The target is a STAS domain-containing protein from Sporosarcina: MAGIEILDNGILIVTLRGELDNHQANQIRTHISTSIFTGQVRAIIWNLEGLGFMDSAGIGLILGRMRDLVPSNGETLILNPTPTMEKIFNFSGLGSTIRHCTVDKAIGEIGGVLHEQ

The starting binder is a 64-residue minibinder: SDEEIVEELEKMRQVVLEMIYAVEDLFESGDGSGEEILNELERILIDILMIVGELIEEVKEKMQ

A model of the two together, with the target as the first chain:
Amino acid sequence: MAGIEILDNGILIVTLRGELDNHQANQIRTHISTSIFTGQVRAIIWNLEGLGFMDSAGIGLILGRMRDLVPSNGETLILNPTPTMEKIFNFSGLGSTIRHCTVDKAIGEIGGVLHEQ
Amino acid sequence: SDEEIVEELEKMRQVVLEMIYAVEDLFESGDGSGEEILNELERILIDILMIVGELIEEVKEKMQ
């Protein structure tokens, strides 16, 4: 089950747990896309620590939302993917967004970047 | 040459990525109809992305 939380500074935290199938990914996609296009979101942290399996729709969900943020120079961080998921993200060009850290540390990292802007 | 093969494979990878982005655009612009077809297409494209990525690694390994 996905947890979605938006912070006052525009950081959206998406926590994915268990398994993410096509149906769940499609529902999440709509919610997050709306938030991005209404200008509420400046960065997304994808917390994958509790996620054991991700369908291809989950990969597309992350890729598409990262691309949606490009026009606004929005940041994307992907936290704690499994080695298999990390390989997929690396092949997709997302390797530089991967972190193995806590959500709090990721929030701090993004907070520093947003203040510099 | 092996370097030329890697170059062509990386071009293929970029084309596949652009196709995945196009599918995501269709999800965002659609009214929910055709979701099953788009999910299946995305699954195929990501499978191809993985195959191309593995081939790139295999060729680079042989270049050692």
């Amino acid at each position: 089950m996905a947890g979605i939380e938006i912070l006052d500074n525009g950081i959206l935290i998406v926590t994915l747990r268990g398994e993410l199938d096509n149906h769940q990914a499609n529902q999440i996609r709509t919610h997050i896309s709306t938030s991005i296009f209404t200008g509420q979101v400046r960065a997304i942290i994808w917390n994958l620590e509790g996620l054991g399996f991700m369908d291809s729709a989950g990969i597309g969900l992350i890729l598409g939302r990262m691309r949606d943020l490009v026009p606004s120079n929005g940041e994307t961080l992907i936290l704690n993917p499994t080695p298999t998921m990390e390989k997929i993200f690396n092949f997709s060009g997302l390797g530089s967004t991967i972190r193995h850290c806590t959500v709090d540390k990721a929030i701090g990292e993004i907070g520093g970047v947003l203040h510099e802007q | 040459s092996d370097e030329e093969i890697v170059e062509e494979l990386e071009k293929m990878r970029q084309v596949v990525l652009e196709m995945i982005y196009a599918v995501e655009d269709l999800f965002e612009s659609g009214d929910g109809s055709g979701e099953e077809i788009l999910n299946e297409l995305e699954r195929i494209l990501i499978d191809i992305l993985m195959i191309v990525g593995e081939l790139i690694e295999e060729v680079k390994e042989k270049m050692q």

Two binder helices lie against a largely helical site. The target offers a polar patch (Asn22, Asn26), several arginines (Arg29, Arg65, Arg67), a stretch of small residues (Ser56, Ala57, Gly60, Gly64) and a hydrophobic surface (Ile59, Leu63, Ile88, Phe91). All structures and binding outcomes here are computed estimates, and none has been measured.

Each candidate mutates the baseline, the best binder so far. Mutated residues always belong to the binder, and the partners they touch belong to the target.

## Candidate 1

Problem: Arg43 touches target Ser56, while Glu54 pairs with Lys87 and meets Phe91. What follows from Arg43 to Ser and Glu54 to Gln?

Solution: The pair is predicted to be tolerated, and the baseline stays. Ser43 only grazes Ser56, and Gln54 keeps Phe91 without the salt bridge, which suggests that the bridge is dispensable.

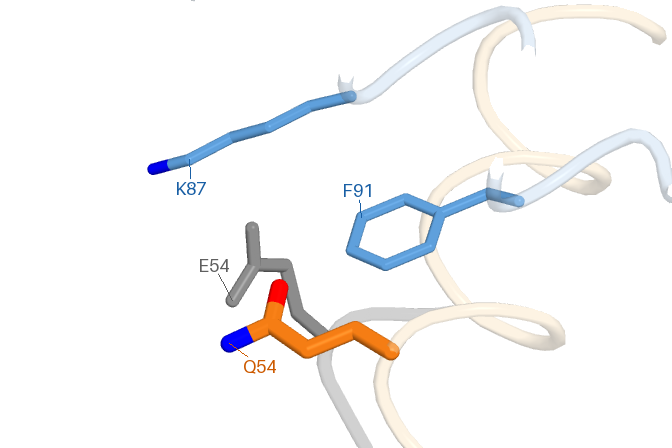
Glu54 to Gln, with the old side chain gray, the new one orange, and target Lys87 and Phe91 blue. Each close-up shows one of several predicted models, with close polar atoms joined by dashes; the discussion ignores those that don't recur across predictions.

## Candidate 2

Problem: Glu24 forms salt bridges with target Arg29 and Arg65 and covers Gly60 and Gly64. Glu28 meets Phe37 and Arg65 near Asp68, and Glu35 touches Asn26. How do Glu24 to Met, Glu28 to Gln and Glu35 to Ile fare?

Solution: The calculation strongly disfavors them and yields no reliable binding arrangement. Removing acids opposite the target's arginines is a plausible cause, though no mutation is isolated.

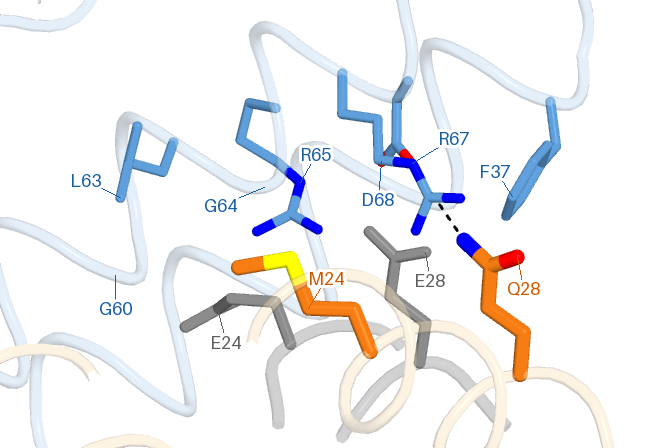
Glu24 to Met and Glu28 to Gln, near target Phe37, Gly60, Gly64 and Arg65.

## Candidate 3

Problem: Val15 has no steady partner, Glu28 meets target Phe37 and Arg65, and Ile46 rests against Ser56 and Ile59. What about Val15 to Asp, Glu28 to Ala and Ile46 to Val?

Solution: The set is predicted to be harmless but is not adopted. Asp15 and Ala28 make no lasting contact, while Val46 keeps both partners. Glu28's salt bridge appears unnecessary.

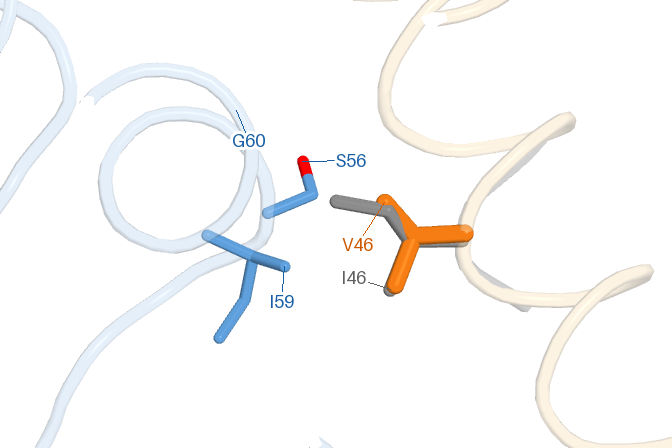
Ile46 to Val, beside target Ser56, Ile59 and Gly60.

## Candidate 4

Problem: Phe27 lies against target Arg29, and Glu57 against Phe91. What do Phe27 to Trp and Glu57 to Gln do?

Solution: This candidate underperforms in silico. Both contacts persist and Trp27 also reaches Asn26, but binder Leu17 leaves target Ser92. The larger ring may fit poorly, although the contacts do not establish that.

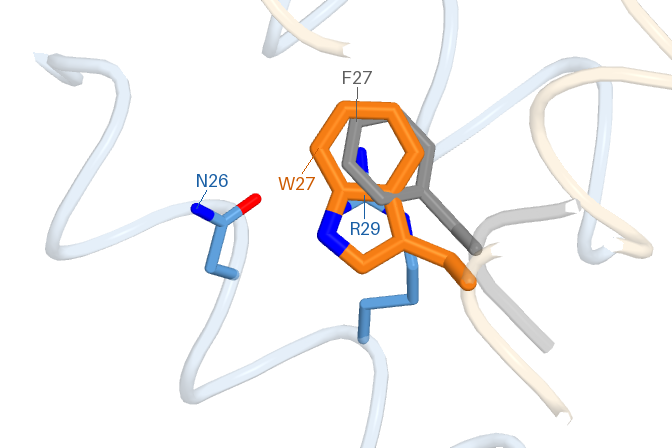
Phe27 to Trp, with target Asn26 and Arg29.

## Candidate 5

Problem: Arg13 and Gly53 graze target Phe91. Tyr21 contacts Leu63 and Arg67, hydrogen bonding to the latter's backbone. How do Arg13 to Leu, Tyr21 to Gln and Gly53 to Trp fare?

Solution: They are predicted to be very damaging, and the binder's placement becomes uncertain. Losing the ring at 21 or adding bulk at 53 could each contribute.

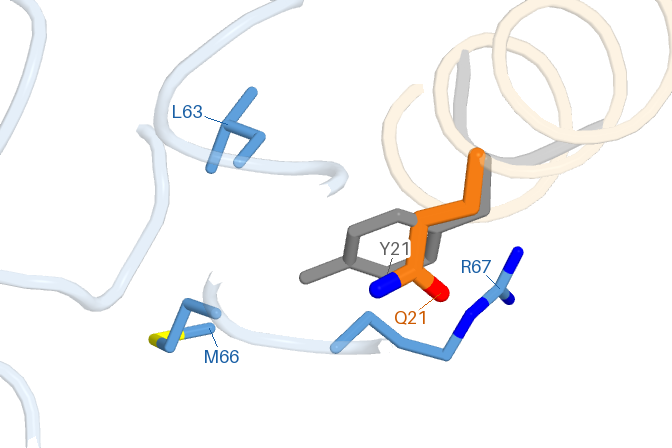
Tyr21 to Gln, laid onto the earlier design's pose, with target Leu63, Met66 and Arg67.

## Candidate 6

Problem: Asn39 touches target Asn22, and Met50 covers Ile88 and Phe91. What comes of Asn39 to Tyr and Met50 to Ile?

Solution: The calculation is roughly indifferent, so the baseline stands. Both positions keep their partners, and Tyr39 adds a hydrogen bond to Asn26. Binder Leu17 loses target Ser92, possibly offsetting that gain.

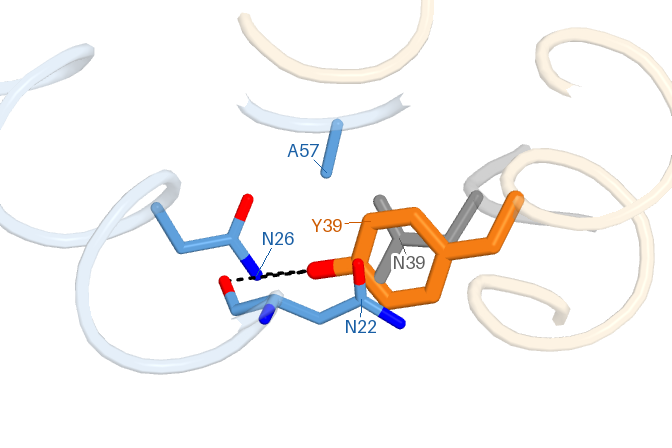
Asn39 to Tyr, with target Asn22, Asn26 and Ala57.

## Candidate 7

Problem: Ile46 contacts target Ser56 and Ile59, and Glu54 contacts Lys87 and Phe91. What is expected of Ile46 to Ser and Glu54 to Val?

Solution: They are expected to reduce affinity. Ser46 hydrogen bonds to the Ser56 backbone but loses Ile59, and Val54 keeps only Phe91. Since candidate 1 tolerates losing the Lys87 bridge, the missing hydrophobic contact at 46 is the likelier cause.

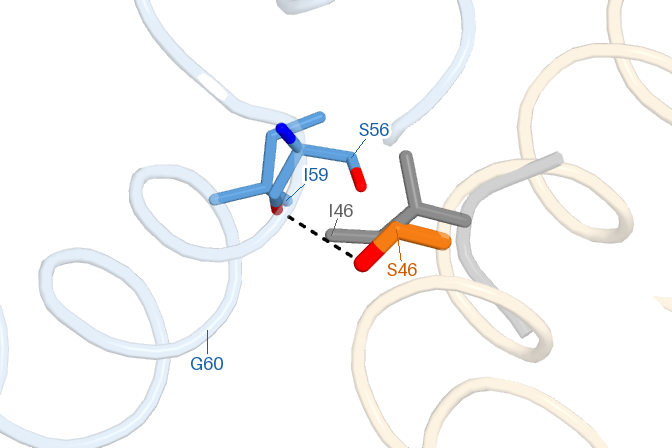
Ile46 to Ser, with target Ser56, Ile59 and Gly60.

## Candidate 8

Problem: Tyr21 lies across target Leu63 and Arg67, and Glu28 meets Phe37 and Arg65. How do Tyr21 to Ile and Glu28 to Tyr compare?

Solution: The calculation disfavors them. Tyr28 hydrogen bonds to Ser33, Arg65 and Asp68, but Ile21 loses Leu63 and the bond to the Arg67 backbone. The new polar contacts apparently cannot replace the ring at 21.

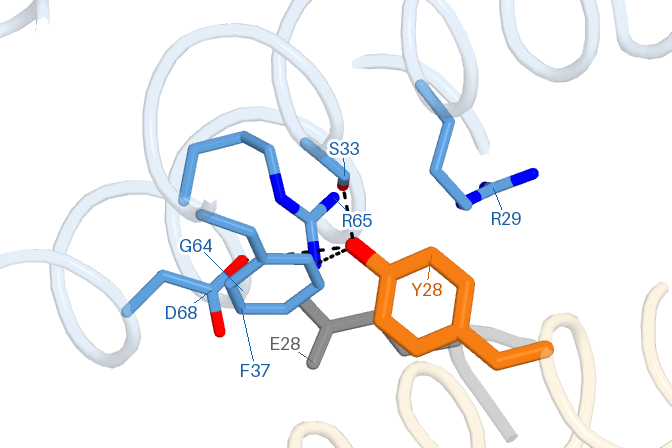
Glu28 to Tyr, among target Ser33, Phe37, Arg65 and Asp68.

## Candidate 9

Problem: Asn39 touches target Asn22, and Ile46 touches Ser56 and Ile59. What happens with Asn39 to Gln and Ile46 to His?

Solution: The candidate underperforms badly in silico, leaving no dependable structure of the complex. A polar ring at 46 probably suits the surface around Ile59 poorly, though Gln39 may share responsibility.

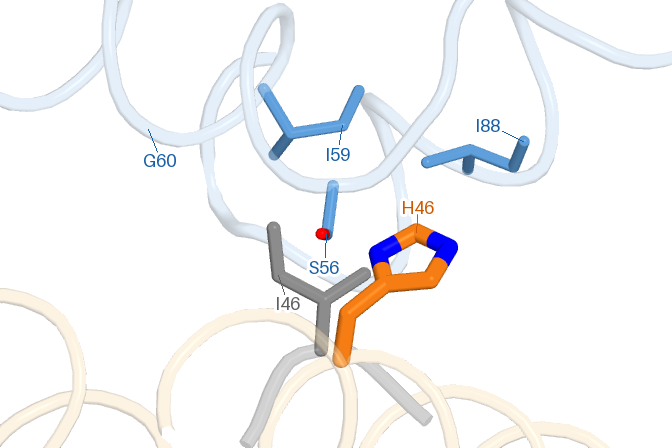
Ile46 to His, near target Ser56, Ile59, Gly60 and Ile88.

## Candidate 10

Problem: Phe27 rests against target Arg29, and Asn39 against Asn22. What follows from Phe27 to Leu and Asn39 to Tyr?

Solution: The pair outperforms the baseline in silico, and both mutations carry forward. Leu27 keeps Arg29, while Tyr39 spreads over Asn22, Ala25, Asn26 and Ala57 and hydrogen bonds to Asn26 and Arg29. Binder Tyr21 loses its bond to the target Arg67 backbone. Candidate 6 also has Tyr39 without a gain, so the smaller Leu27 may help the tyrosine settle.

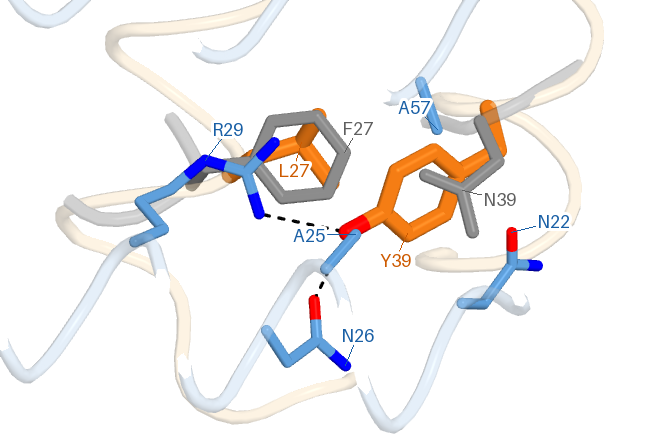
Asn39 to Tyr and Phe27 to Leu, with target Asn22, Ala25, Asn26, Arg29 and Ala57.

## Candidate 11

Problem: In the new baseline, Leu17 touches target Ser92, Leu27 touches Arg29, and Glu35 hydrogen bonds to Asn26. What about Leu17 to Lys, Leu27 to Val and Glu35 to Asp?

Solution: They are predicted to be very harmful. Lys17 bonds to the Ser92 backbone and Val27 keeps Arg29, but Asp35 disengages, and binder Tyr39 loses packing against target Asn26 and Ala57. Both a charge near hydrophobic surface and a loosened polar patch could be costly.

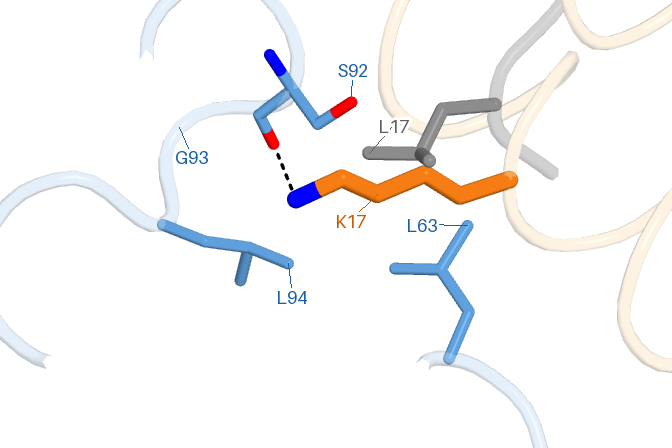
Leu17 to Lys, with target Leu63, Ser92, Gly93 and Leu94.

## Candidate 12

Problem: Leu17 meets target Ser92, and Arg43 meets Ser56. How do Leu17 to Ser and Arg43 to Leu fare?

Solution: Affinity is expected to fall sharply. Leu43 keeps Ser56 and adds a backbone hydrogen bond, whereas Ser17 has no stable partner. Together with candidate 11, this suggests that position 17 needs hydrophobic bulk.

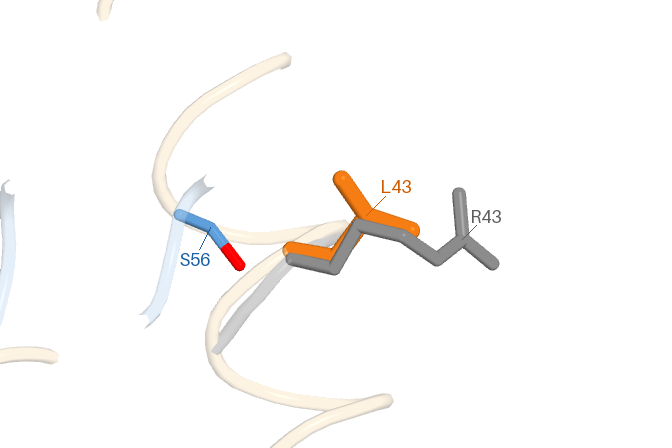
Arg43 to Leu, beside target Ser56.

## Candidate 13

Problem: Asp47 has no lasting contact, and Glu54 now touches only target Phe91. What do Asp47 to Asn and Glu54 to Gln do?

Solution: They are predicted to be tolerated, leaving the baseline in place. Asn47 remains unengaged and Gln54 keeps Phe91, so neither charge seems important.

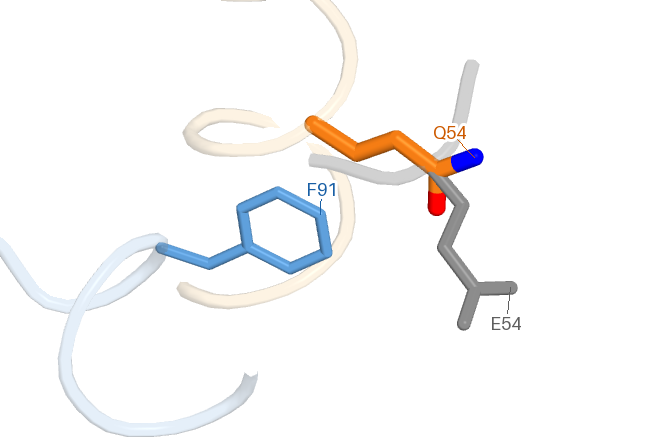
Glu54 to Gln, beside target Phe91.

## Candidate 14

Problem: Tyr21 contacts target Leu63 and Arg67, and Arg43 contacts Ser56. What comes of Tyr21 to Phe and Arg43 to Ser?

Solution: The candidate roughly matches the baseline in silico and is not adopted. Phe21 holds both partners, while Ser43 just brushes Ser56. The ring at 21 seems to matter more than its hydroxyl.

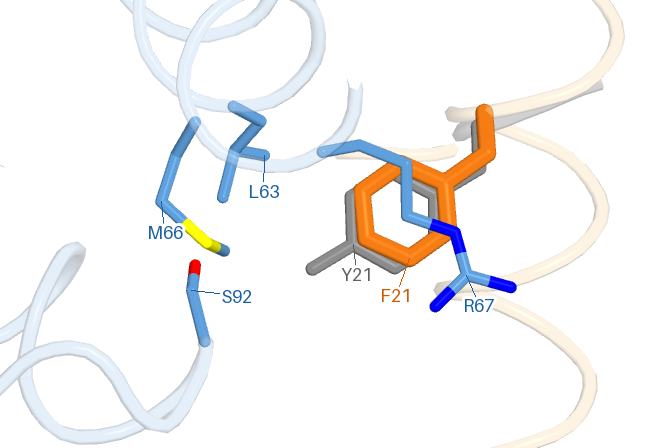
Tyr21 to Phe, with target Leu63, Met66, Arg67 and Ser92.

## Candidate 15

Problem: Glu24 bridges target Arg29 and Arg65 over Gly60 and Gly64, Ile46 meets Ser56 and Ile59, and Leu49 skims Phe91 and Ser92. How do Glu24 to Asp, Ile46 to Val and Leu49 to Met compare?

Solution: They are predicted to be damaging. Val46 keeps its partners and Met49 settles against Ser92. Asp24 retains both salt bridges but loses the glycines, so its shorter reach is a likely cause.

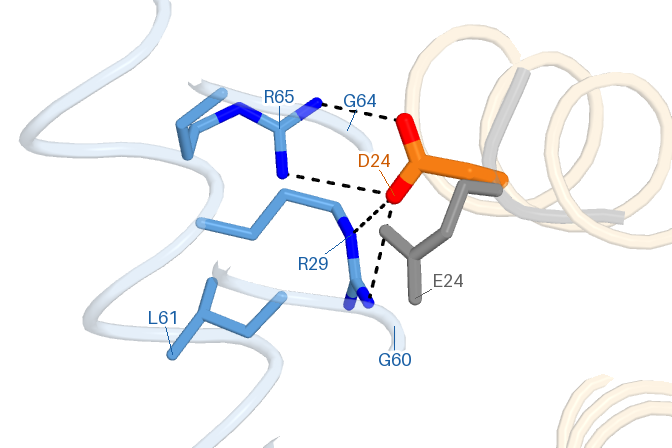
Glu24 to Asp, with target Arg29, Gly60, Gly64 and Arg65.

## Candidate 16

Problem: Arg13 touches target Phe91 and bonds to its backbone, Glu24 spans the same arginines and glycines, and Asp25 sits near the like-charged Asp68. What about Arg13 to His, Glu24 to Asp and Asp25 to Glu?

Solution: The set is disfavored by the calculation. His13 keeps the backbone bond and touches Ser92, and Glu25 has no steady partner. Asp24 again keeps its bridges without the glycines, strengthening the inference that length matters.

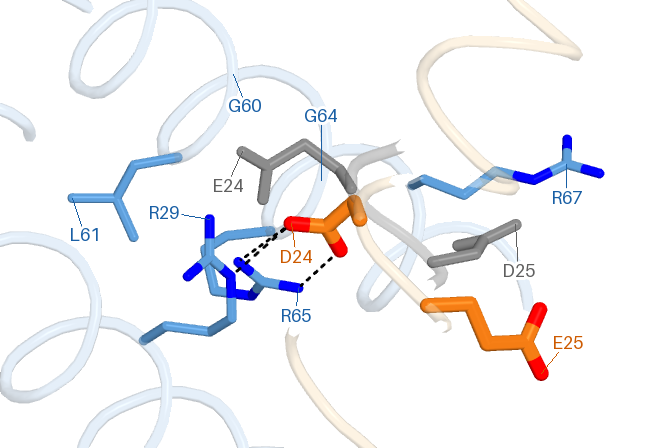
Glu24 to Asp and Asp25 to Glu, with target Arg29, Gly60, Gly64, Arg65 and Arg67.

## Candidate 17

Problem: Ile46 touches target Ser56 and Ile59, Met50 touches Ile88 and Phe91, and Glu57 touches Phe91. What follows from Ile46 to Val, Met50 to Ile and Glu57 to Gln?

Solution: Together they are expected to enhance affinity, and all carry forward. Val46 and Ile50 keep their partners, while Gln57 only grazes Phe91. Binder Leu17 shifts from target Ser92 to Leu63, which binder Ile20 also reaches. Compact side chains may let the helices sit better, but no single mutation can be credited.

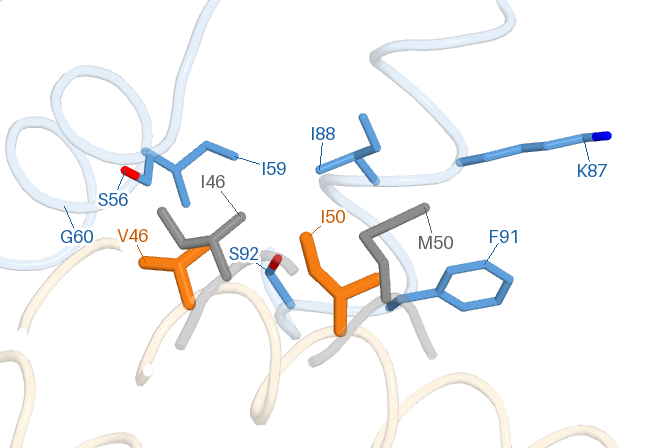
Met50 to Ile and Ile46 to Val, with target Ser56, Ile59, Ile88 and Phe91.

## The design and its lessons

Candidate 17 is the overall best and far outperforms the start in silico. It carries Phe27 to Leu, Asn39 to Tyr, Ile46 to Val, Met50 to Ile and Glu57 to Gln.

Its sequence is: SDEEIVEELEKMRQVVLEMIYAVEDLLESGDGSGEEILYELERILVDILIIVGELIQEVKEKMQ

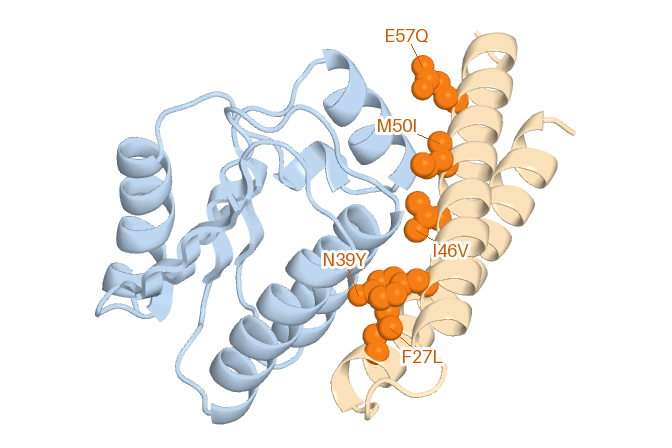
The final complex, with the target pale blue, the binder pale orange, and side chains that differ from the start as orange spheres.

On the binder's first helix, the predictions favor Leu17 and an aromatic ring at 21 against target Leu63. They also favor Glu24, long enough to bridge target Arg29 and Arg65 while covering Gly60 and Gly64. At the polar patch, they favor binder Leu27 together with Tyr39, which hydrogen bonds to target Asn26 and Arg29. Farther along the second helix, they favor compact hydrophobic residues at 46 and 50, facing target Ile59, Ile88 and Phe91.

The binder's charges at 28, 43, 47 and 54 appear dispensable. The predictions argue against polar residues at 17 or 46, removing the ring at 21, shortening or neutralizing Glu24, and possibly Trp at 27, although each warning rests on combined mutations. Across this site, they favor new hydrogen bonds only when the hydrophobic packing is largely preserved.